# Editing a nanobody against a Klebsiella GGDEF domain protein

The target is a GGDEF domain-containing protein from Klebsiella pneumoniae. Its site spans helices, strands and loops, mixing hydrophobic side chains with polar and charged ones.

Target sequence: DLLRLSGMLLTVVGVYKIIERINLLYVDARSQSLKDELTQLPNRRFFIDTIREKSGHALGLMILDIDFFKKINDSWGHLVGDEVLFSLGKQLAKLTSEQVQPARIGGEAFAIIVDGLSE

Starting nanobody: EVQLVESGGGLVQPGGSLRLSCAASGRTSGINQMAWFRQAPGQEREFVAGINFVLDFTLYADSVRGRFTNSRDNSKNTLYLQMNSLRAEDTAVYYCAASSSLLLSRLRSEPSYAYWGQGTLVTVSS

The predicted pose of the binder on its target:
């Protein structure tokens, strides 16, 4: 009886610890679900959610696509292509401001949301 | 539900420093932006500083830029406001607020914040 109670208590504590860790992992995963893993820019989901949040209001939108990106991958390999995307993402991230929110919305496609223009 | 509890307010001399804390608890997974607002007697509540956690972007009101620093402890789910070089006009009740908004243009927008703390009083007096 004492051995069974000890085993039941250890099991309850173990389950509680697992549930707590799952909650923490869920919070982390949800936070990262809005960022592109390669460029660390906001991803397509962030972009769509942001557009929906501003539904019915004026937004500026710019779409960027890398010309010849398939050719870069074919000629230099996907690792070089990833470095091109990473570098572009870093440059676009510098544009982030109260009014300007860049995102990667596709494999070689980026978007810039322009919002809150006061002038 | 999300609960926000501010602490760290008090009485300080001009030129002094205080550090405010805002502990967030509950269902915080949907919170993307948090901010500090303040309200002095007879004044409207005004934006002080805010942060977007997805973009790692921090915005300050002009009146506090260079003196206040907003930061977060990810492990403690806590937002901090370090207030340096305090002035008499910084006297106010400081509120922590949280929002699910993703738009940086909403960082300073008081109506965009769904969750608010009770406030902590900061008094700057000689």
């Amino acid at each position: 009886d004492l051995l069974r109670l000890s085993g039941m208590l250890l099991t309850v504590v173990g389950v509680y610890k697992i549930i707590e860790r799952i909650n923490l992992l869920y919070v982390d995963a949800r936070s990262q679900s809005l960022k592109d893993e390669l460029t660390q820019l906001p991803n397509r989901r962030f972009f769509i959610d942001t557009i929906r949040e501003k539904s019915g209001h004026a937004l500026g939108l710019m779409i960027l696509d890398i010309d010849f990106f398939k050719k870069i991958n074919d000629s230099w390999g996907h690792l070089v292509g990833d470095e091109v995307l990473f570098s572009l993402g870093k440059q676009l991230a510098k544009l982030t401001s109260e009014q300007v929110q860049p995102a990667r919305i596709g494999g070689e496609a980026f978007a810039i949301i322009v919002d809150g223009l006061s002038e | 539900e999300v609960q926000l509890v501010e602490s760290g307010g008090g009485l300080v001399q001009p030129g002094g420093s205080l550090r405010l804390s805002c502990a967030a608890s509950g269902r915080t997974s949907g919170i993307n932006q948090m901010a500090w607002f303040r309200q002095a007697p007879g004044q409207e509540r005004e934006f002080v500083a805010g942060i977007n956690f997805v973009l790692d972007f921090t915005l300050y009101a002009d009146s506090v830029r260079g003196r206040f620093t907003n930061s977060r402890d990810n492990s403690k789910n806590t937002l901090y406001l370090q207030m340096n070089s305090l002035r008499a006009e910084d006297t106010a009740v400081y509120y922590c607020a949280a929002s699910s908004s993703l738009l940086l243009s909403r960082l300073r927008s008081e109506p965009s914040y769904a969750y608010w703390g009770q406030g902590t009083l900061v008094t700057v007096s000689s």

Numbering runs sequentially along each chain and follows no antibody scheme. All structures and binding changes here are computational predictions, not experimental observations.

Initially, the binder's CDR2 loop lies against target L34, K35, P42 and F46 and reaches the T96 to E98 loop. CDR3 shares target F46 and E98 and forms polar bonds with E53, Q101 and D115. Each mutant is made from, and compared with, the baseline, meaning the best design so far. Edits always refer to binder residues.

## V54->E, L59->H and S105->Y

If V54->E, L59->H and S105->Y are made, the binder is predicted to bind far worse. In the baseline, binder V54 rests against target L34 and F46, binder L59 against target E98, and binder S105 hydrogen-bonds to target D115. The mutant has no reliable pose. A charge beside hydrophobic residues or a ring replacing a small serine could each be responsible.

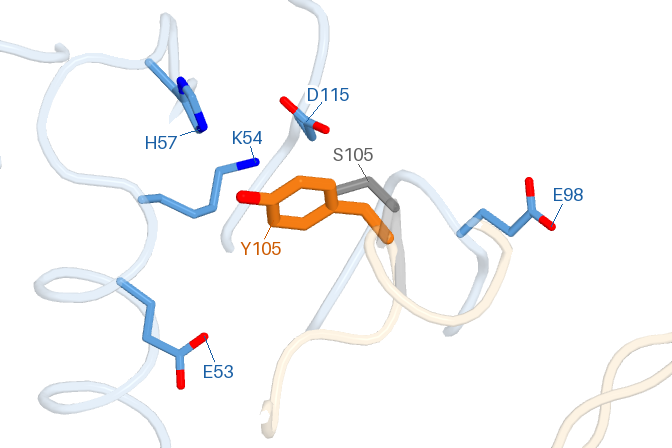
S105->Y near target H57, E98 and D115, with the old side chain gray, the new one orange and target residues blue. Only one of the repeated predictions is pictured each time, with dashes for its possible hydrogen bonds; the discussion ignores those that don't recur across predictions.

## L55->Y, L59->Y and R108->Y

Edited by L55->Y, L59->Y and R108->Y, the binder is expected to bind far less strongly. Binder L55 normally contacts target P42, F46 and Q101, while binder L59 and R108 meet target E98, the arginine through a salt bridge. Tyrosine cannot supply that charge and may crowd the leucine positions, but the mutant cannot be placed confidently enough to tell.

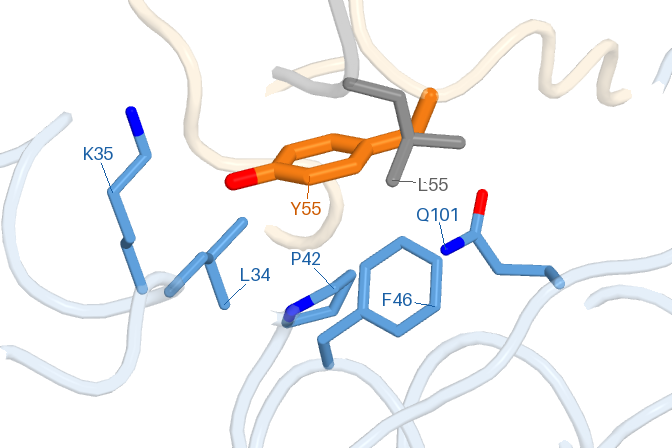
L55->Y beside target P42, F46 and Q101.

## S101->Y and L102->V

Comparing S101->Y and L102->V with the baseline, the predicted binding advantage goes to the baseline. There, binder S101 hydrogen-bonds to target E53, and binder L102 covers target F46 while its backbone bonds to E53 and Q101. The mutant's contacts are uncertain, although added bulk or altered branching could disturb this stretch of CDR3.

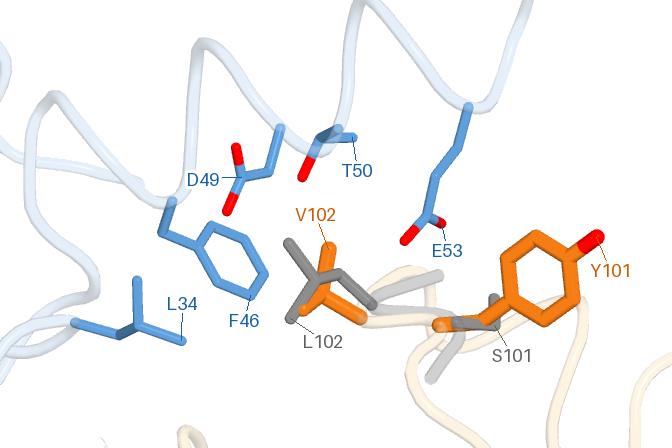
S101->Y and L102->V near target F46, T50 and E53.

## F57->L

If F57->L is made, modelled binding is worse. Binder F57 lies against target T96 and S97, and no dependable pose emerges with leucine. The flat ring may cover this loop better than an aliphatic side chain, at least when nothing else changes.

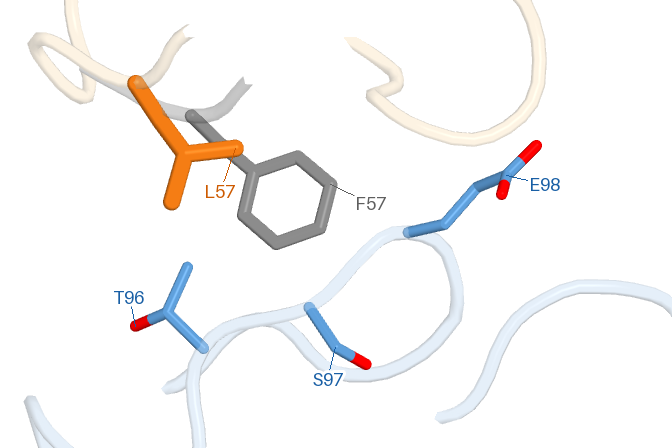
F57->L beside target T96, S97 and E98.

## F53->Q, V54->W and R108->Y

With F53->Q, V54->W and R108->Y, the binder is predicted to bind far less strongly. Binder F53 has no persistent target contact. Tryptophan may be too large for the valine's place against target L34 and F46, and tyrosine again removes the charge facing target E98. Without a trustworthy pose, these causes cannot be distinguished.

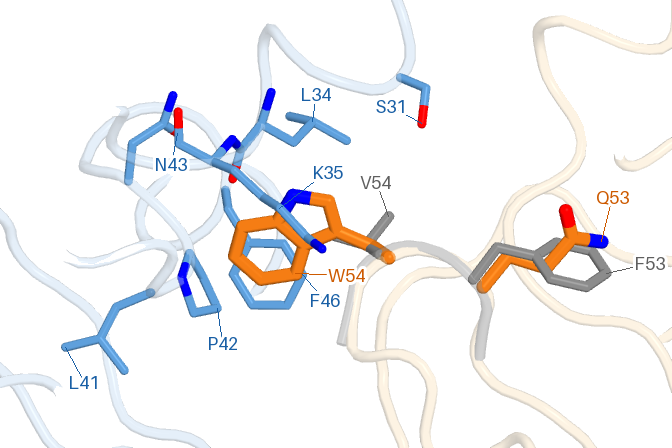
V54->W and F53->Q, laid onto the baseline pose, near target L34, K35 and F46.

## L55->T

Between L55->T and the baseline, the computed binding advantage goes to the mutant. Leucine touches target P42, F46 and Q101, whereas threonine keeps only P42. The contacts alone do not explain the gain, though a smaller, more polar residue may ease crowding where CDR2 and CDR3 converge. L55->T is carried forward.

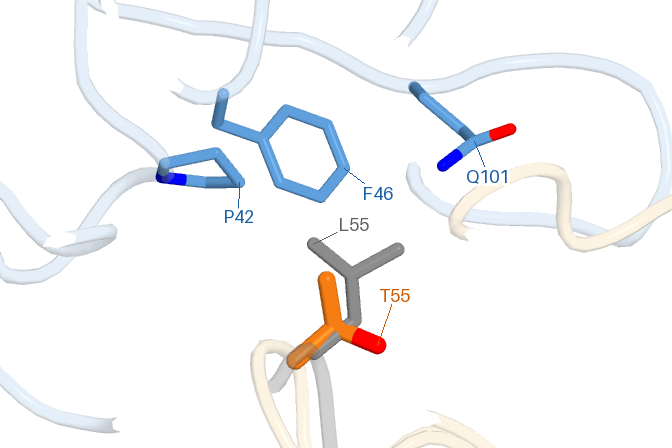
L55->T with target P42, F46 and Q101.

## F57->V and L104->Y

If F57->V and L104->Y are made, the binder is expected to bind about equally well. Valine loses target S97 and only grazes T96. Tyrosine trades target S97 for T96, keeping E98 and the backbone bond to Q101. The pose shifts: binder I31 and N32 gain hydrogen bonds to target R30, while binder D56 loses its salt bridge to target K35. Gains may offset losses, and neither edit is retained.

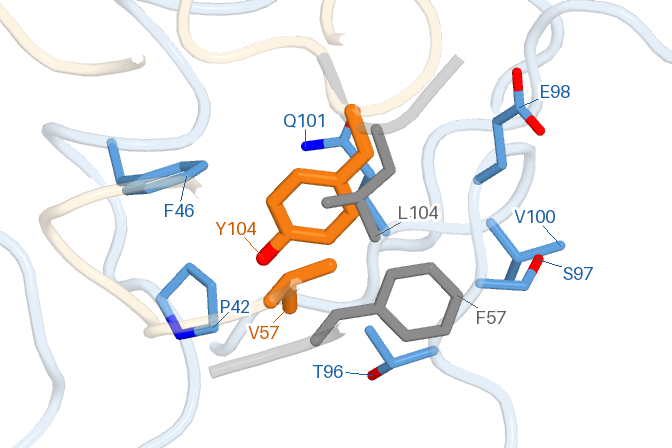
F57->V and L104->Y near target T96, S97, E98 and Q101.

## S29->Y and V54->I

Edited by S29->Y and V54->I, the binder is predicted to bind about as strongly. Binder position 29 exchanges target Y26 for V27, and isoleucine adds target S31 to the valine's contacts with L34 and F46. This patch apparently accepts a slightly larger aliphatic residue, but the baseline stays unchanged.

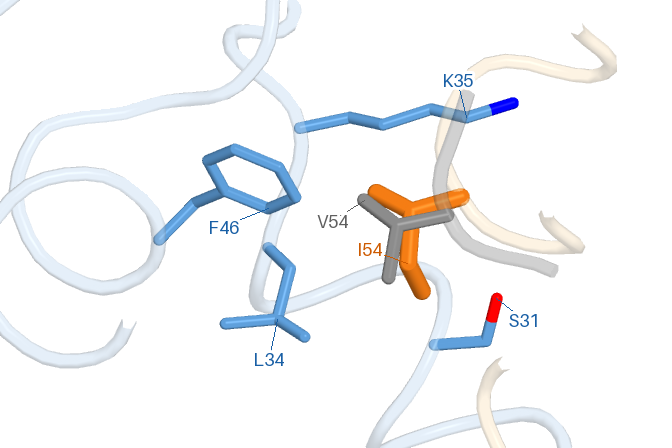
V54->I beside target S31, L34 and F46.

## S101->E and L102->N

Against the baseline, S101->E with L102->N is roughly a tie in modelled binding. Glutamate replaces a hydrogen bond to target E53 with a nearby like charge. Asparagine loses target D49 but keeps F46, T50 and the backbone bonds to E53 and Q101, while binder L103 gains contact with target L59. The preserved backbone bonds may explain this tolerance. Neither edit is kept.

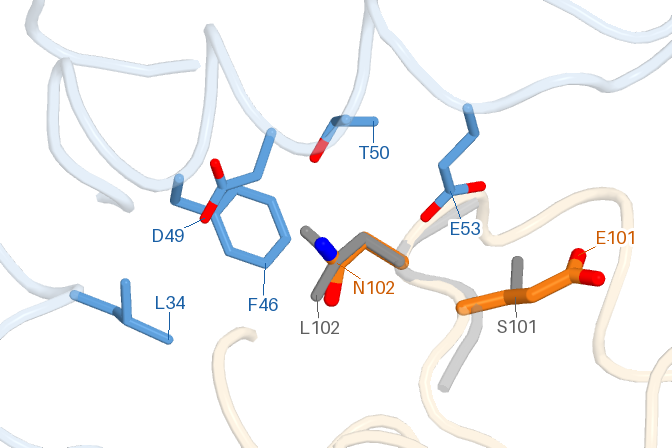
S101->E and L102->N near target F46, D49, T50 and E53.

## V54->I, L102->P and L107->I

If V54->I, L102->P and L107->I are made, predicted binding is far worse. The mutant finds no convincing pose. V54->I is tolerated alongside S29->Y, and binder L107 has no stable target contact, so suspicion falls on proline. It lacks an amide hydrogen and constrains the backbone just where CDR3 bonds to target E53 and Q101.

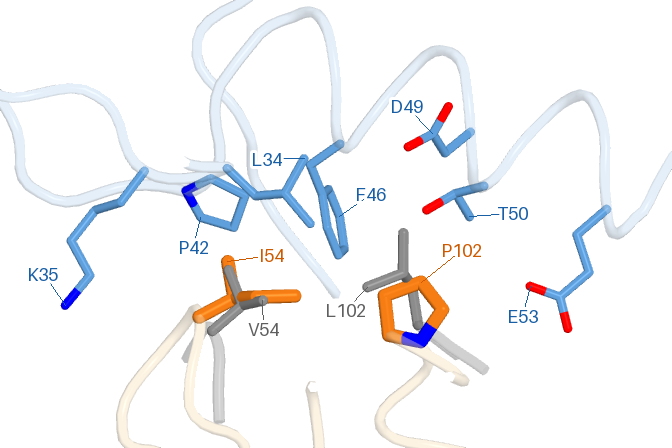
L102->P and V54->I near target L34, F46 and E53.

## Q33->A, S109->D and S112->A

With Q33->A, S109->D and S112->A, the binder is expected to bind more strongly. None of these positions contacts the target consistently, before or after. However, binder S105 gains a hydrogen bond to target H57, and binder R106 settles against the same histidine. This suggests an indirect adjustment of CDR3, attributable to no single edit. All three enter the baseline.

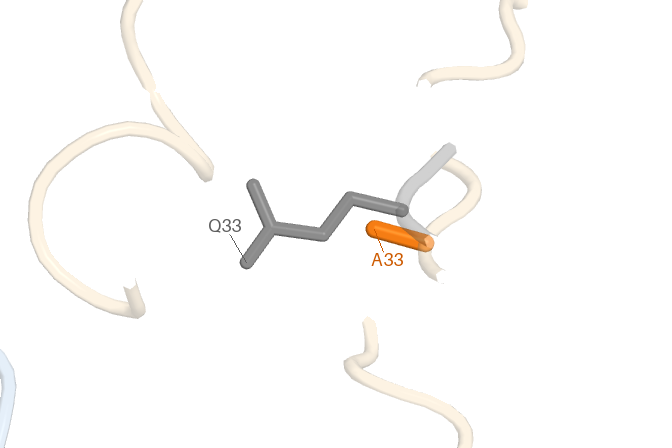
Q33->A, with no target residue close enough to draw.

## D56->T, S101->E and L103->R

Comparing D56->T, S101->E and L103->R with the baseline, computed binding favors the baseline by a wide margin. The edits replace the partners of target K35 (a salt bridge), E53 (a hydrogen bond), and T50 and E53 (leucine packing), and the new pose is unresolved. Since S101->E and loss of the K35 bridge are each tolerated in other mutants, arginine is a plausible cause, as is the combination.

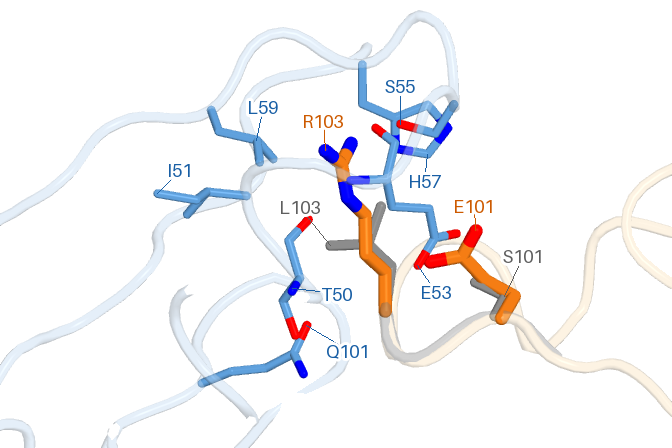
L103->R and S101->E, laid onto the baseline pose, near target T50, E53 and L59.

## L102->V

If L102->V is made alone, the binder is predicted to bind worse. Valine keeps leucine's contacts with target F46, D49 and T50 and its backbone bonds. Further along, binder L103 gains target K54, but binder S105 and R106 lose target H57. Branching next to the backbone, absent from both leucine and the tolerated asparagine, may subtly reshape the loop.

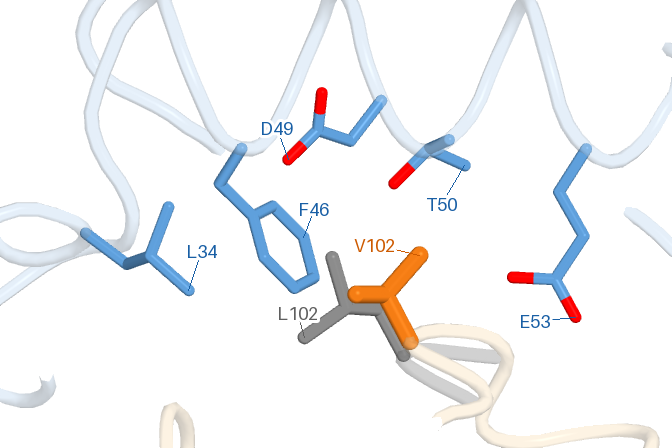
L102->V beside target F46, D49 and T50.

## I31->T and N52->Q

Edited by I31->T and N52->Q, the binder is modelled to bind more strongly. Binder position 31 has no lasting target contact in either form. The longer glutamine just reaches target F46 and Q101, which asparagine does not, while binder D56 loses its salt bridge to target K35. These contacts do not clearly explain the gain. Both edits are carried forward.

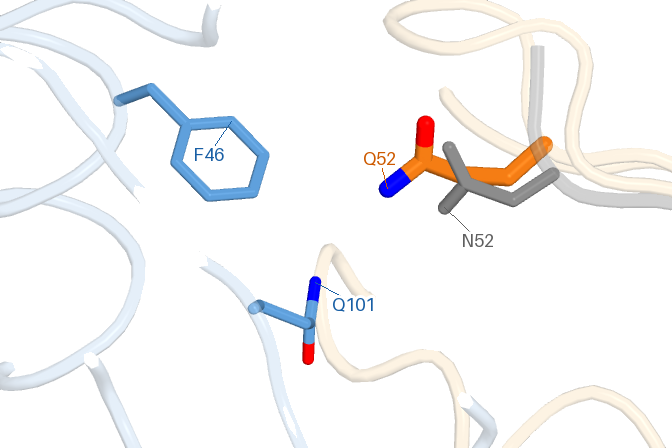
N52->Q near target F46 and Q101.

## S105->G

Between S105->G and the baseline, the baseline has a large predicted binding advantage. Glycine retains the backbone bond to target E98 but lacks the hydroxyl that bonds to H57 and D115. The pose shifts, and despite some new packing, binder S101 loses its bond to target E53 and binder L102 its bond to target Q101. Serine therefore appears to hold CDR3 in register, through its hydroxyl, its lower flexibility or both.

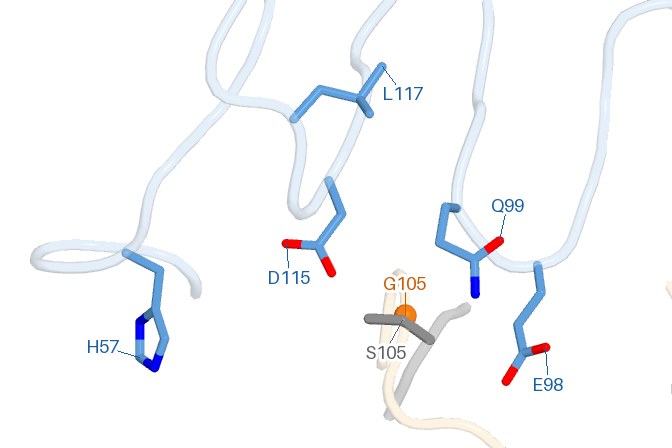
S105->G beside target H57, E98 and D115.

## L102->Y, S105->G and R108->K

If L102->Y, S105->G and R108->K are made, expected binding is far worse. Tyrosine extends to target L34 and hydrogen-bonds to D49, but loses the backbone bond to Q101. Glycine again gives up target H57 and D115, and lysine only brushes target E98, where arginine forms a salt bridge. S105->G could suffice to explain the loss, so the other edits cannot be judged separately.

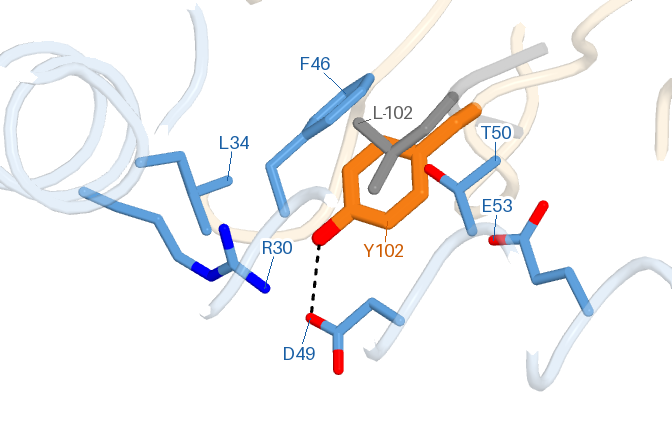
L102->Y near target L34, F46, D49 and E53.

## The best design and what the target favors

The best design carries I31->T, Q33->A, N52->Q, L55->T, S109->D and S112->A. It is predicted to bind far better than the starting nanobody, and its interface is modelled with moderate confidence.

Final sequence: EVQLVESGGGLVQPGGSLRLSCAASGRTSGTNAMAWFRQAPGQEREFVAGIQFVTDFTLYADSVRGRFTNSRDNSKNTLYLQMNSLRAEDTAVYYCAASSSLLLSRLRDEPAYAYWGQGTLVTVSS

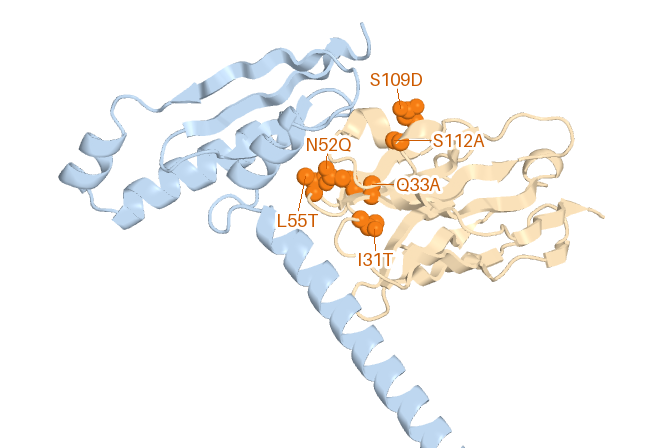
The final complex, with the target pale blue, the binder pale orange and side chains that differ from the start as orange spheres.

The predictions favor preserving binder positions 101 to 108 as the core of the interface. Leucines at 102 to 104 cover target F46, T50 and the region around E98, with backbone bonds to E53 and Q101. Binder position 105 suits a small hydroxyl facing target H57 and D115, and arginines at binder 106 and 108 complement target E53 and E98. In CDR2, the predictions favor a modest aliphatic residue at 54, threonine over leucine at 55, and phenylalanine over leucine at 57.

They disfavor glycine at binder 105 and valine at 102. Less certainly, because the edits occur only in groups, they also disfavor proline at 102, arginine at 103, charge or great bulk at 54, and replacing R108. The predicted gains come from trimming position 55 and adjusting residues with little direct contact, while the contacting side chains of CDR3 stay intact.